# Antibody variants against a translation elongation factor-like protein

Our target is a translation elongation factor-like protein from a Marinimicrobia bacterium: MKEEEIGYVSNFMGNISVVIIEMTSGTLETGDTVHFKGRTTDFSETVSSMQIDHESVDKVKKNDSLGLKVKNKVRKRDKVYKVVD

Our starting antibody Fv, numbered sequentially along each chain: VH: EVQLQESGPSLVKPSQTLSLTCSVTGDSISDDYWSWIRKFPGNKLEYMGYIFYTGSTFYHPSLKSRISITRDTSKNQHYLQLSSVTTEDTATYYCANGQLRYWGEGTLVTVSA VL: DIVLTQSPATLSVTPGDSVSLSCRASQSILVFLHWYQQKSHESPRLLIKYVDTLESGIPSRFSGSGSGTDFTLSINSVETEDFGMYFCQQSFSKPKTFGGGTKLEIK

In silico complex, binder last:
Amino acid sequence: MKEEEIGYVSNFMGNISVVIIEMTSGTLETGDTVHFKGRTTDFSETVSSMQIDHESVDKVKKNDSLGLKVKNKVRKRDKVYKVVD
Amino acid sequence: EVQLQESGPSLVKPSQTLSLTCSVTGDSISDDYWSWIRKFPGNKLEYMGYIFYTGSTFYHPSLKSRISITRDTSKNQHYLQLSSVTTEDTATYYCANGQLRYWGEGTLVTVSA
Amino acid sequence: DIVLTQSPATLSVTPGDSVSLSCRASQSILVFLHWYQQKSHESPRLLIKYVDTLESGIPSRFSGSGSGTDFTLSINSVETEDFGMYFCQQSFSKPKTFGGGTKLEIK
């Protein structure tokens, strides 16, 4: 399993289960698998929906800030990887 | 190094249509969505609207009857048209990318008879 | 429309002072609050996104805090290049709106 670091968690709104991801590299598309990794965080999820400024998007790139609904808790500064094979 | 530059007339008469062009270099306009913002005398900023990468638009409700935002991906430009202008539309007009990270230099447009 | 109220309107300080600028939203905007700087004859410059995430290239003397309706931009040890206008901006609800600004000026 190969992974590329694509960004980090800048915020998490636990009451609505939305993470804000800051993209630092690469791209992310609906259907990709992301791996969140930090001191207390280690899980993968398939990207089912992404939003930028309350618009649904199907692709994001370097320097975008996006909202993503997740099933598990994350913490600020957790790293985000994209599974690439 | 995305760069944006506004161009168009600096003086427009009341009841005419204000037309501005935003030229983008360093990135393709098809990879983002693009916004127009204006700053009135007295430092009040107003978000005017955007054109999304799909071609769909959002307009500020107060401008919806008068505003049009369009693009030409082959020229890497997007455009603002604001019809039926009055002196209250006098402002510095900025183009920006959708998340307002990259801004143009701004262009002052004065509406005066 | 969500109204953002910034205070004070003007803040006069000496270089080296530390300052806090306030932004209040008319309703909760969660963490969807961003800060911009605009110096004379320049375009707005993004400083901080999502309350407390520093934009790349912004000095660490800038920081942000808050959530919900009350937000603060802090500048630790103001430098001469920091004088100018500061705006908050929300992206929680369409249309995006800006605060009325705080002018940071030399005393």
């Amino acid at each position: 399993m190969k992974e590329e670091e694509i960004g980090y968690v800048s915020n998490f709104m636990g009451n609505i289960s939305v993470v804000i991801i800051e993209m630092t590299s690469g791209t992310l598309e609906t259907g990709d698998t992301v791996h969140f990794k930090g001191r207390t965080t280690d899980f993968s999820e398939t990207v089912s929906s992404m939003q930028i400024d309350h618009e649904s998007v199907d692709k994001v790139k370097k320097n975008d800030s996006l909202g993503l609904k997740v099933k598990n808790k994350v913490r600020k500064r957790d790293k985000v990887y994209k599974v690439v094979d | 190094e995305v760069q944006l530059q506004e161009s168009g007339p600096s003086l427009v008469k009341p009841s005419q249509t204000l037309s501005l062009t935003c030229s983008v270099t360093g990135d393709s306009i098809s990879d983002d969505y693009w916004s127009w913002i204006r700053k009135f005398p007295g430092n009040k900023l107003e978000y005017m609207g955007y054109i999304f990468y799909t071609g769909s638009t959002f307009y500020h409700p107060s401008l919806k009857s008068r505003i049009s935002i369009t693009r030409d991906t082959s020229k890497n430009q997007h455009y603002l048209q604001l019809s039926s202008v009055t002196t209250e539309d006098t402002a510095t007009y900025y183009c920006a990318n959708g998340q307002l990270r990259y801004w143009g230099e701004g262009t002052l447009v004065t509406v005066s008879a | 429309d969500i109204v953002l109220t910034q205070s004070p309107a003007t803040l006069s300080v000496t270089p080296g002072d530390s300052v806090s600028l306030s932004c209040r939203a008319s309703q909760s905007i969660l963490v969807f609050l961003h800060w911009y700087q605009q110096k004379s004859h320049e375009s707005p410059r993004l400083l901080i996104k999502y309350v407390d995430t520093l934009e790349s290239g912004i000095p660490s003397r800038f920081s942000g805090s808050g959530s919900g309706t009350d937000f603060t931009l802090s500048i630790n040890s103001v430098e001469t290049e920091d004088f100018g206008m500061y705006f908050c901006q929300q992206s929680f609800s369409k249309p995006k709106t800006f605060g009325g600004g705080t002018k940071l000026e030399i005393k």

Every structure and binding effect here is computed, not measured.

## Heavy-chain R101S + light-chain K94Y

Heavy-chain Arg101 hydrogen-bonds to target Asn63, and light-chain Lys94 forms a salt bridge with target Glu55. Should the binder carry both substitutions, its predicted affinity falls sharply. No reliable complex emerges, so we can only suspect that those polar links matter.

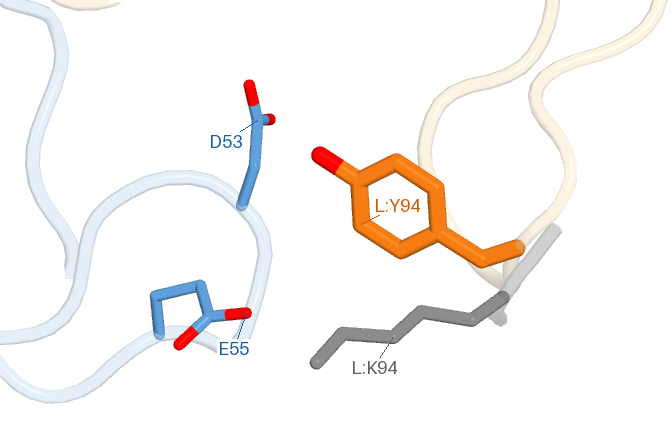
Light-chain K94Y near target Asp53 and Glu55, with the old side chain gray, the new orange and the target blue. Throughout, dashed lines are the polar contacts of just the one model drawn; the discussion ignores those that don't recur across predictions.

## Heavy-chain Q99F + light-chain L30V

Heavy-chain Gln99, in CDR-H3, rests against target Ile52 and Ser65 and hydrogen-bonds to the latter's backbone. Light-chain Leu30 touches target Met13. This variant is predicted to perform worse than the starting design. Valine still reaches Met13, but phenylalanine keeps only the Ser65 packing, so the missing hydrogen bond may contribute.

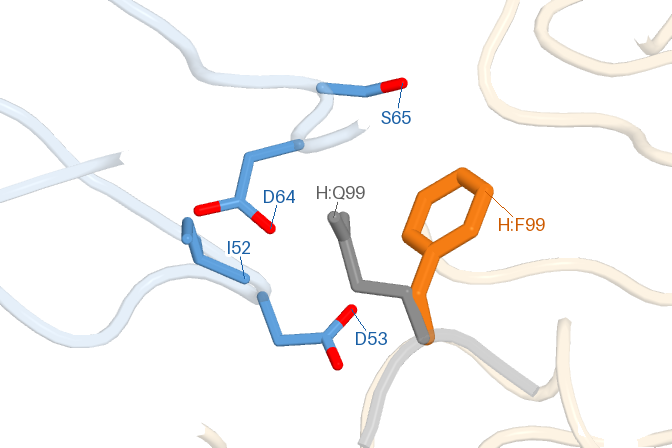
Heavy-chain Q99F near target Ile52 and Ser65.

## Heavy-chain R101Y + light-chain K94L

We return to the partners of target Asn63 and Glu55. Computed affinity declines. Tyrosine bonds to target Ser65 instead, while uncharged leucine finds no lasting partner. Giving up both original links probably costs more than the new bond repays.

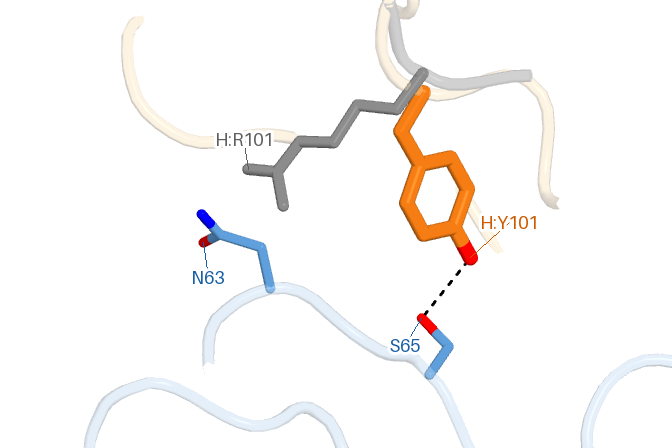
Heavy-chain R101Y near target Asn63 and Ser65.

## Heavy-chain G98D + light-chain Y50W

Heavy-chain Gly98 grazes target Asp53, and light-chain Tyr50 lies against target Ile20 and Ser65. By the model's reckoning, this variant is a far weaker binder. It has no dependable pose, though charge repulsion from aspartate and crowding by tryptophan are both plausible.

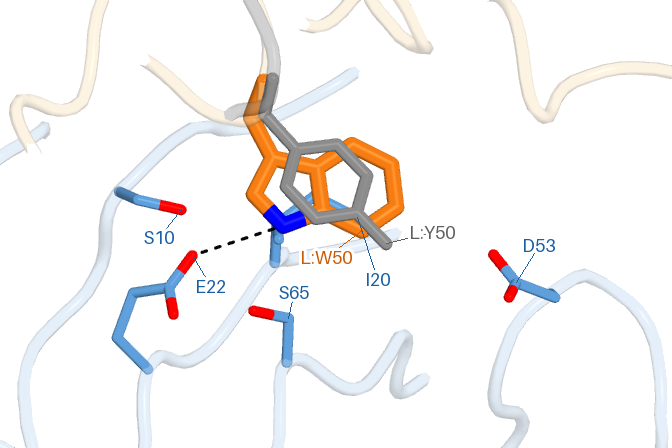
Light-chain Y50W near target Ile20, Asp53 and Ser65.

## Heavy-chain F52Y + Y53N

In CDR-H2, Phe52 covers target Glu55 and Val57, while Tyr53 touches Val57 and hydrogen-bonds to target Asp58. With these substitutions, the binder is predicted to hold about as firmly. Tyr52 keeps the packing and adds a bond to the backbone of target Ser56. Asn53 disengages, suggesting that this position's contacts are dispensable or compensated.

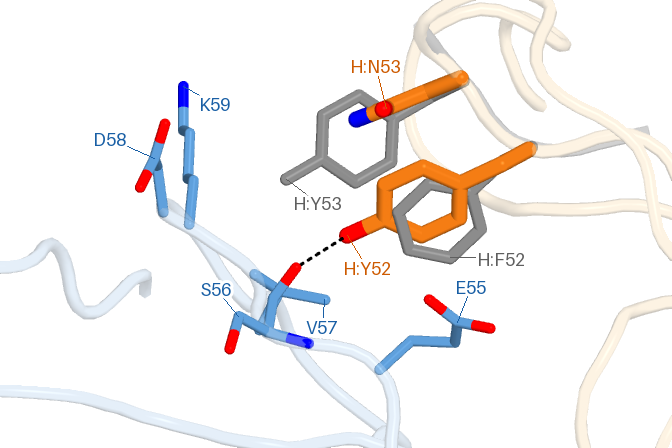
Heavy-chain F52Y + Y53N near target Glu55, Ser56, Val57 and Asp58.

## Heavy-chain Y33V + light-chain F92T

Heavy-chain Tyr33 leans on target Ile52 and hydrogen-bonds to target Asp53. The backbone of light-chain Phe92 bonds to target His54. Benchmarked against the best design so far, the variant ranks far lower for predicted binding. Threonine preserves the backbone bond, but valine loses both contacts, probably because it is too short.

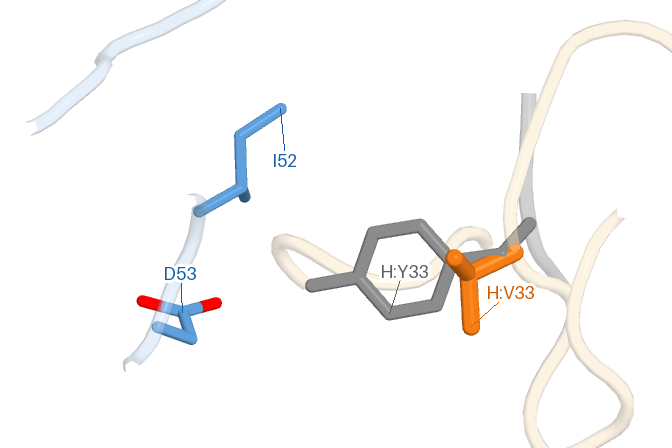
Heavy-chain Y33V near target Ile52 and Asp53.

## Heavy-chain D31E + light-chain K94R

Heavy-chain Asp31 touches target Lys61, and light-chain Lys94 pairs with target Glu55. Should the binder carry these substitutions, its expected affinity holds roughly steady. Glu31 bonds to Lys61 through its backbone, and arginine keeps the salt bridge. Preserving both charges likely preserves the fit.

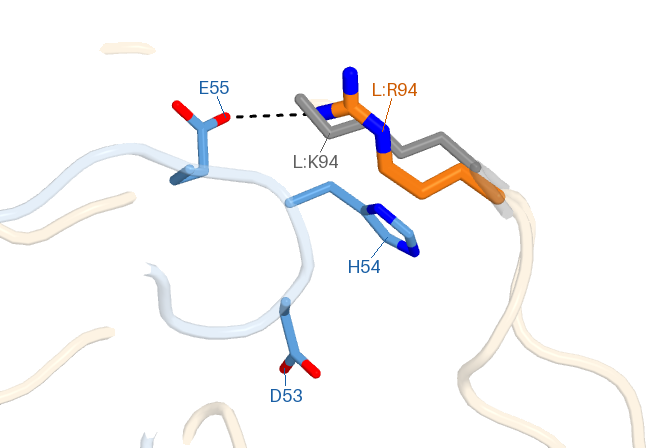
Light-chain K94R near target Glu55.

## Heavy-chain Y33F + Y50R

Tyr33 contacts target Ile52 and Asp53, while Tyr50, in CDR-H2, hydrogen-bonds to target Glu55. This variant is predicted to perform on par with the best design so far. Phenylalanine touches both old partners, suggesting that the ring matters more than its hydroxyl. Arginine supplies a salt bridge to Glu55.

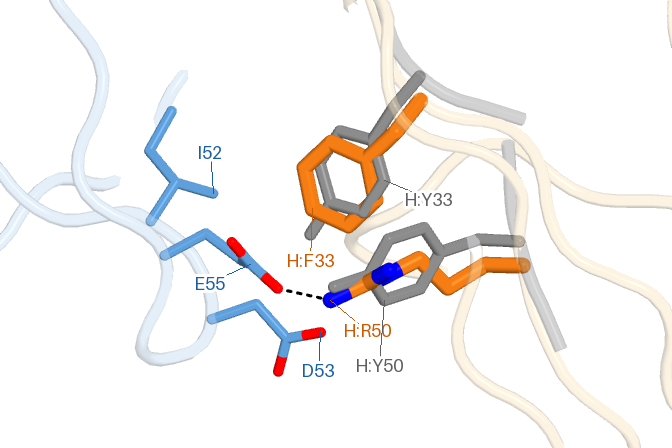
Heavy-chain Y33F + Y50R near target Ile52, Asp53 and Glu55.

## Heavy-chain Y50F + F52H + light-chain V31L

Heavy-chain Tyr50 and Phe52 both meet target Glu55, and light-chain Val31 touches target Asn11 and Met13. Computed affinity declines. Leucine keeps its neighbors, but Phe50 cannot hydrogen-bond to Glu55, and His52 trades its packing for a bond to the backbone of target Ser56. Weaker engagement of Glu55 may be responsible.

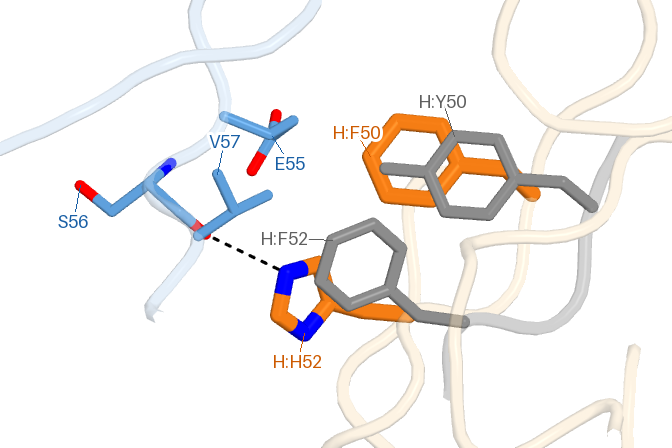
Heavy-chain Y50F + F52H near target Glu55, Ser56 and Val57.

## Heavy-chain D32N + Y33E

In CDR-H1, Asp32 pairs with target Lys61 but sits near the like-charged target Asp64. Tyr33 contacts target Ile52 and Asp53. By the model's reckoning, this variant is a weaker binder. Asparagine still hydrogen-bonds to Lys61. Glutamate abandons Ile52 and brings negative charge beside Asp53, a likely penalty.

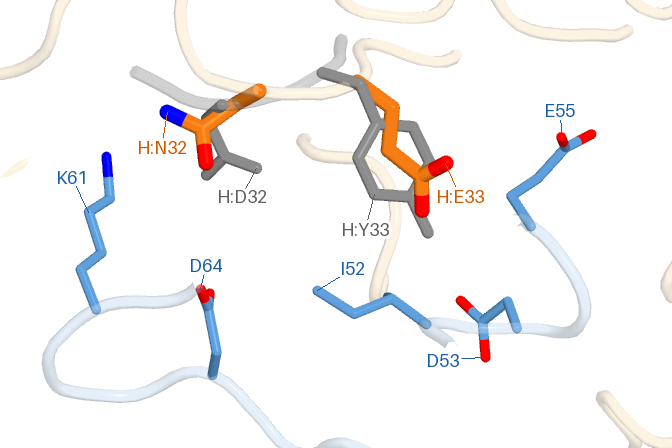
Heavy-chain D32N + Y33E near target Ile52, Asp53, Lys61 and Asp64.

## Light-chain D52S + F92N

Asp52, in CDR-L2, forms a salt bridge with target Lys76, and Phe92, in CDR-L3, bonds through its backbone to target His54. With these substitutions, the binder is predicted to hold more firmly, so both carry forward. Serine hydrogen-bonds to Lys76, asparagine keeps the His54 bond, and light-chain Phe32 now touches His54 too. Smaller polar residues may let these loops settle better, though we cannot separate their effects.

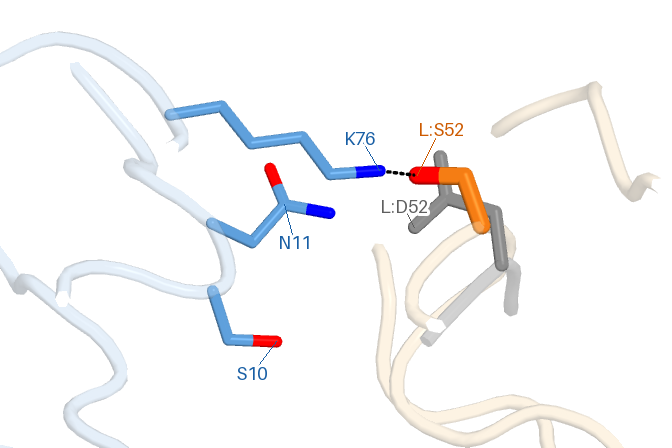
Light-chain D52S near target Ser10, Asn11 and Lys76.

## Heavy-chain F52L + Y53P

Both rings touch target Val57, and Phe52 also meets target Glu55. Benchmarked against the best design so far, this variant ranks higher for predicted binding, and we keep both substitutions. Leucine retains Glu55, while proline makes no lasting contact. The gain may be indirect: light-chain Phe32 and Tyr50 now engage target Asp53, and light-chain Thr53 reaches target Glu22.

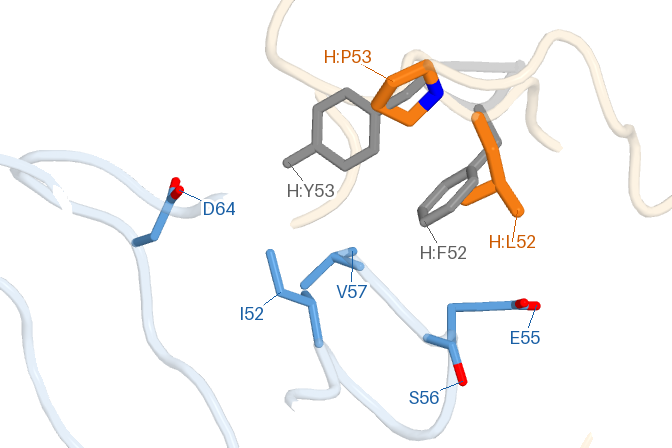
Heavy-chain F52L + Y53P near target Glu55 and Val57.

## Light-chain Y50R + S52Y

Tyr50 now lies against target Ile20 and Ser65 and hydrogen-bonds to target Asn11 and Asp53. Ser52 only brushes target Lys76. Should the binder carry this pair, its predicted affinity falls steeply. No trustworthy pose remains. The same happened with tryptophan at position 50, hinting that tyrosine's shape and hydroxyl suit this site.

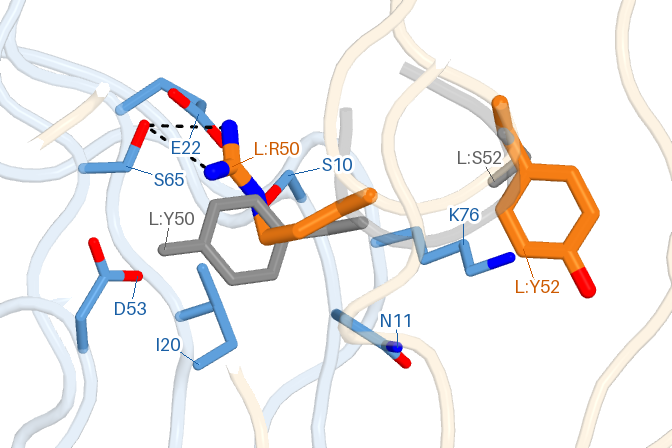
Light-chain Y50R + S52Y near target Ile20, Asp53, Ser65 and Lys76.

## Heavy-chain R101T + light-chain T53N + N92G

Heavy-chain Arg101 bonds to the backbone of target Asn63. Light-chain Thr53 touches target Glu22, and light-chain Asn92 bonds to target His54. The variant is predicted to perform far worse than the best design so far. Asn53 adds bonds to target Tyr8 and Glu22, and glycine holds His54 through its backbone. However, threonine loses Asn63, and light-chain Phe32 and Tyr50 release target Asp53. Those losses may outweigh the additions.

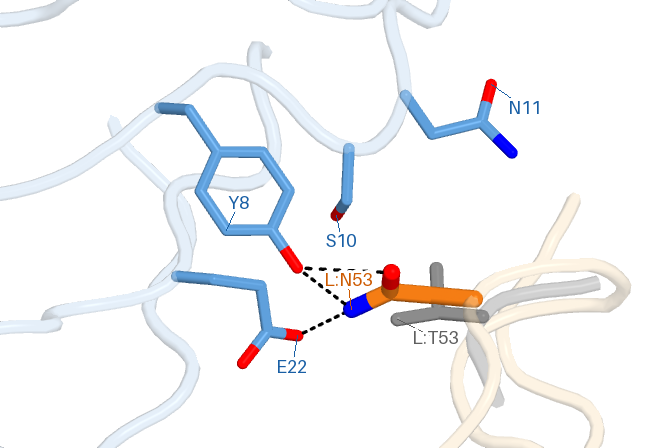
Light-chain T53N near target Tyr8, Ser10 and Glu22.

## Heavy-chain Y50T + light-chain T53I

Heavy-chain Tyr50 hydrogen-bonds to target Glu55, and light-chain Thr53 rests on target Glu22. Computed affinity declines sharply. Without a credible complex we can only speculate: threonine may fall short of Glu55, and hydrophobic isoleucine may suit Glu22 poorly.

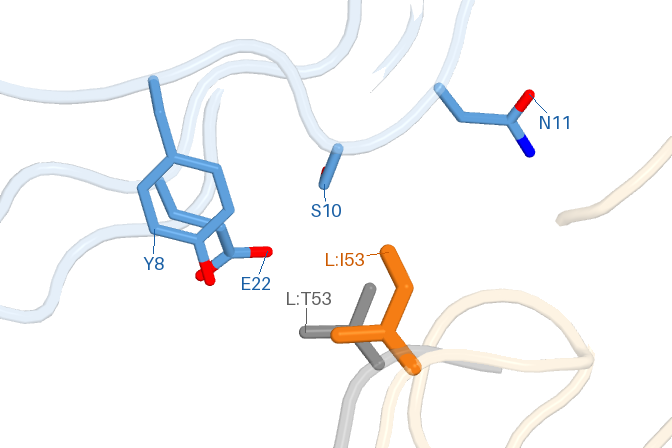
Light-chain T53I near target Tyr8, Ser10 and Glu22.

## Heavy-chain R101Q + light-chain F32Y + V51T

Heavy-chain Arg101 holds target Asn63. Light-chain Phe32 touches target Met13, Ile20, Asp53 and His54, while light-chain Val51 has no steady partner. By the model's reckoning, this variant is a stronger binder, and all three substitutions stay. Glutamine keeps the bond to Asn63's backbone, suggesting that charge is unnecessary there. Tyrosine keeps every contact except Asp53, and threonine adds none, so these contacts leave the gain unexplained.

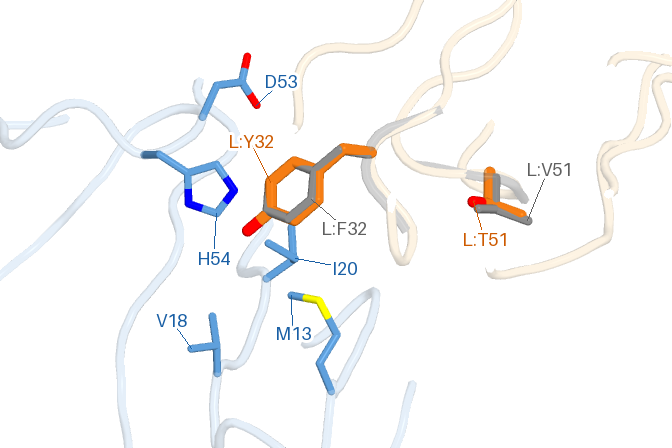
Light-chain F32Y + V51T near target Met13, Ile20 and His54.

## What this target wants

The best design overall combines heavy-chain F52L + Y53P + R101Q with light-chain F32Y + V51T + D52S + F92N. It has a confidently modelled interface and is predicted to bind far better than the starting design.

Its sequence: VH: EVQLQESGPSLVKPSQTLSLTCSVTGDSISDDYWSWIRKFPGNKLEYMGYILPTGSTFYHPSLKSRISITRDTSKNQHYLQLSSVTTEDTATYYCANGQLQYWGEGTLVTVSA VL: DIVLTQSPATLSVTPGDSVSLSCRASQSILVYLHWYQQKSHESPRLLIKYTSTLESGIPSRFSGSGSGTDFTLSINSVETEDFGMYFCQQSNSKPKTFGGGTKLEIK

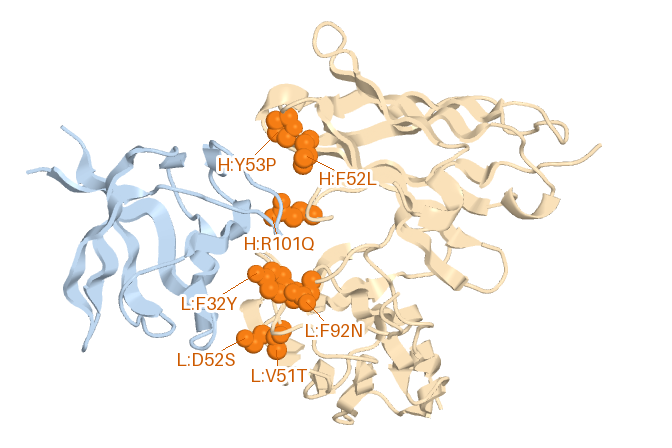
The final complex, with the target pale blue, the binder pale orange and the changed side chains as orange spheres.

Because substitutions always came in groups, each positional lesson is an inference. On the heavy chain, the predictions favor an aromatic ring at 33 against target Ile52, glutamine at 99 by target Ser65, and a long hydrogen-bond donor at 101 for target Asn63. Target Glu55 seems to want tyrosine or arginine at heavy-chain 50 and a positive charge at light-chain 94. Heavy-chain 52 and 53 can do without rings.

On the light chain, the predictions favor hydrophobic residues at 30 and 31 and a ring at 32 around target Met13, with Tyr50 spanning target Ile20, Ser65 and Asp53. Small polar residues at 52 and 92 suit target Lys76 and His54, while Lys49 and Thr53 meet target Glu22.

The predictions argue against adding negative charge beside target Asp53, replacing light-chain Tyr50, putting short side chains at heavy-chain 33, 50 or 101, and removing the polar partners of target Glu55.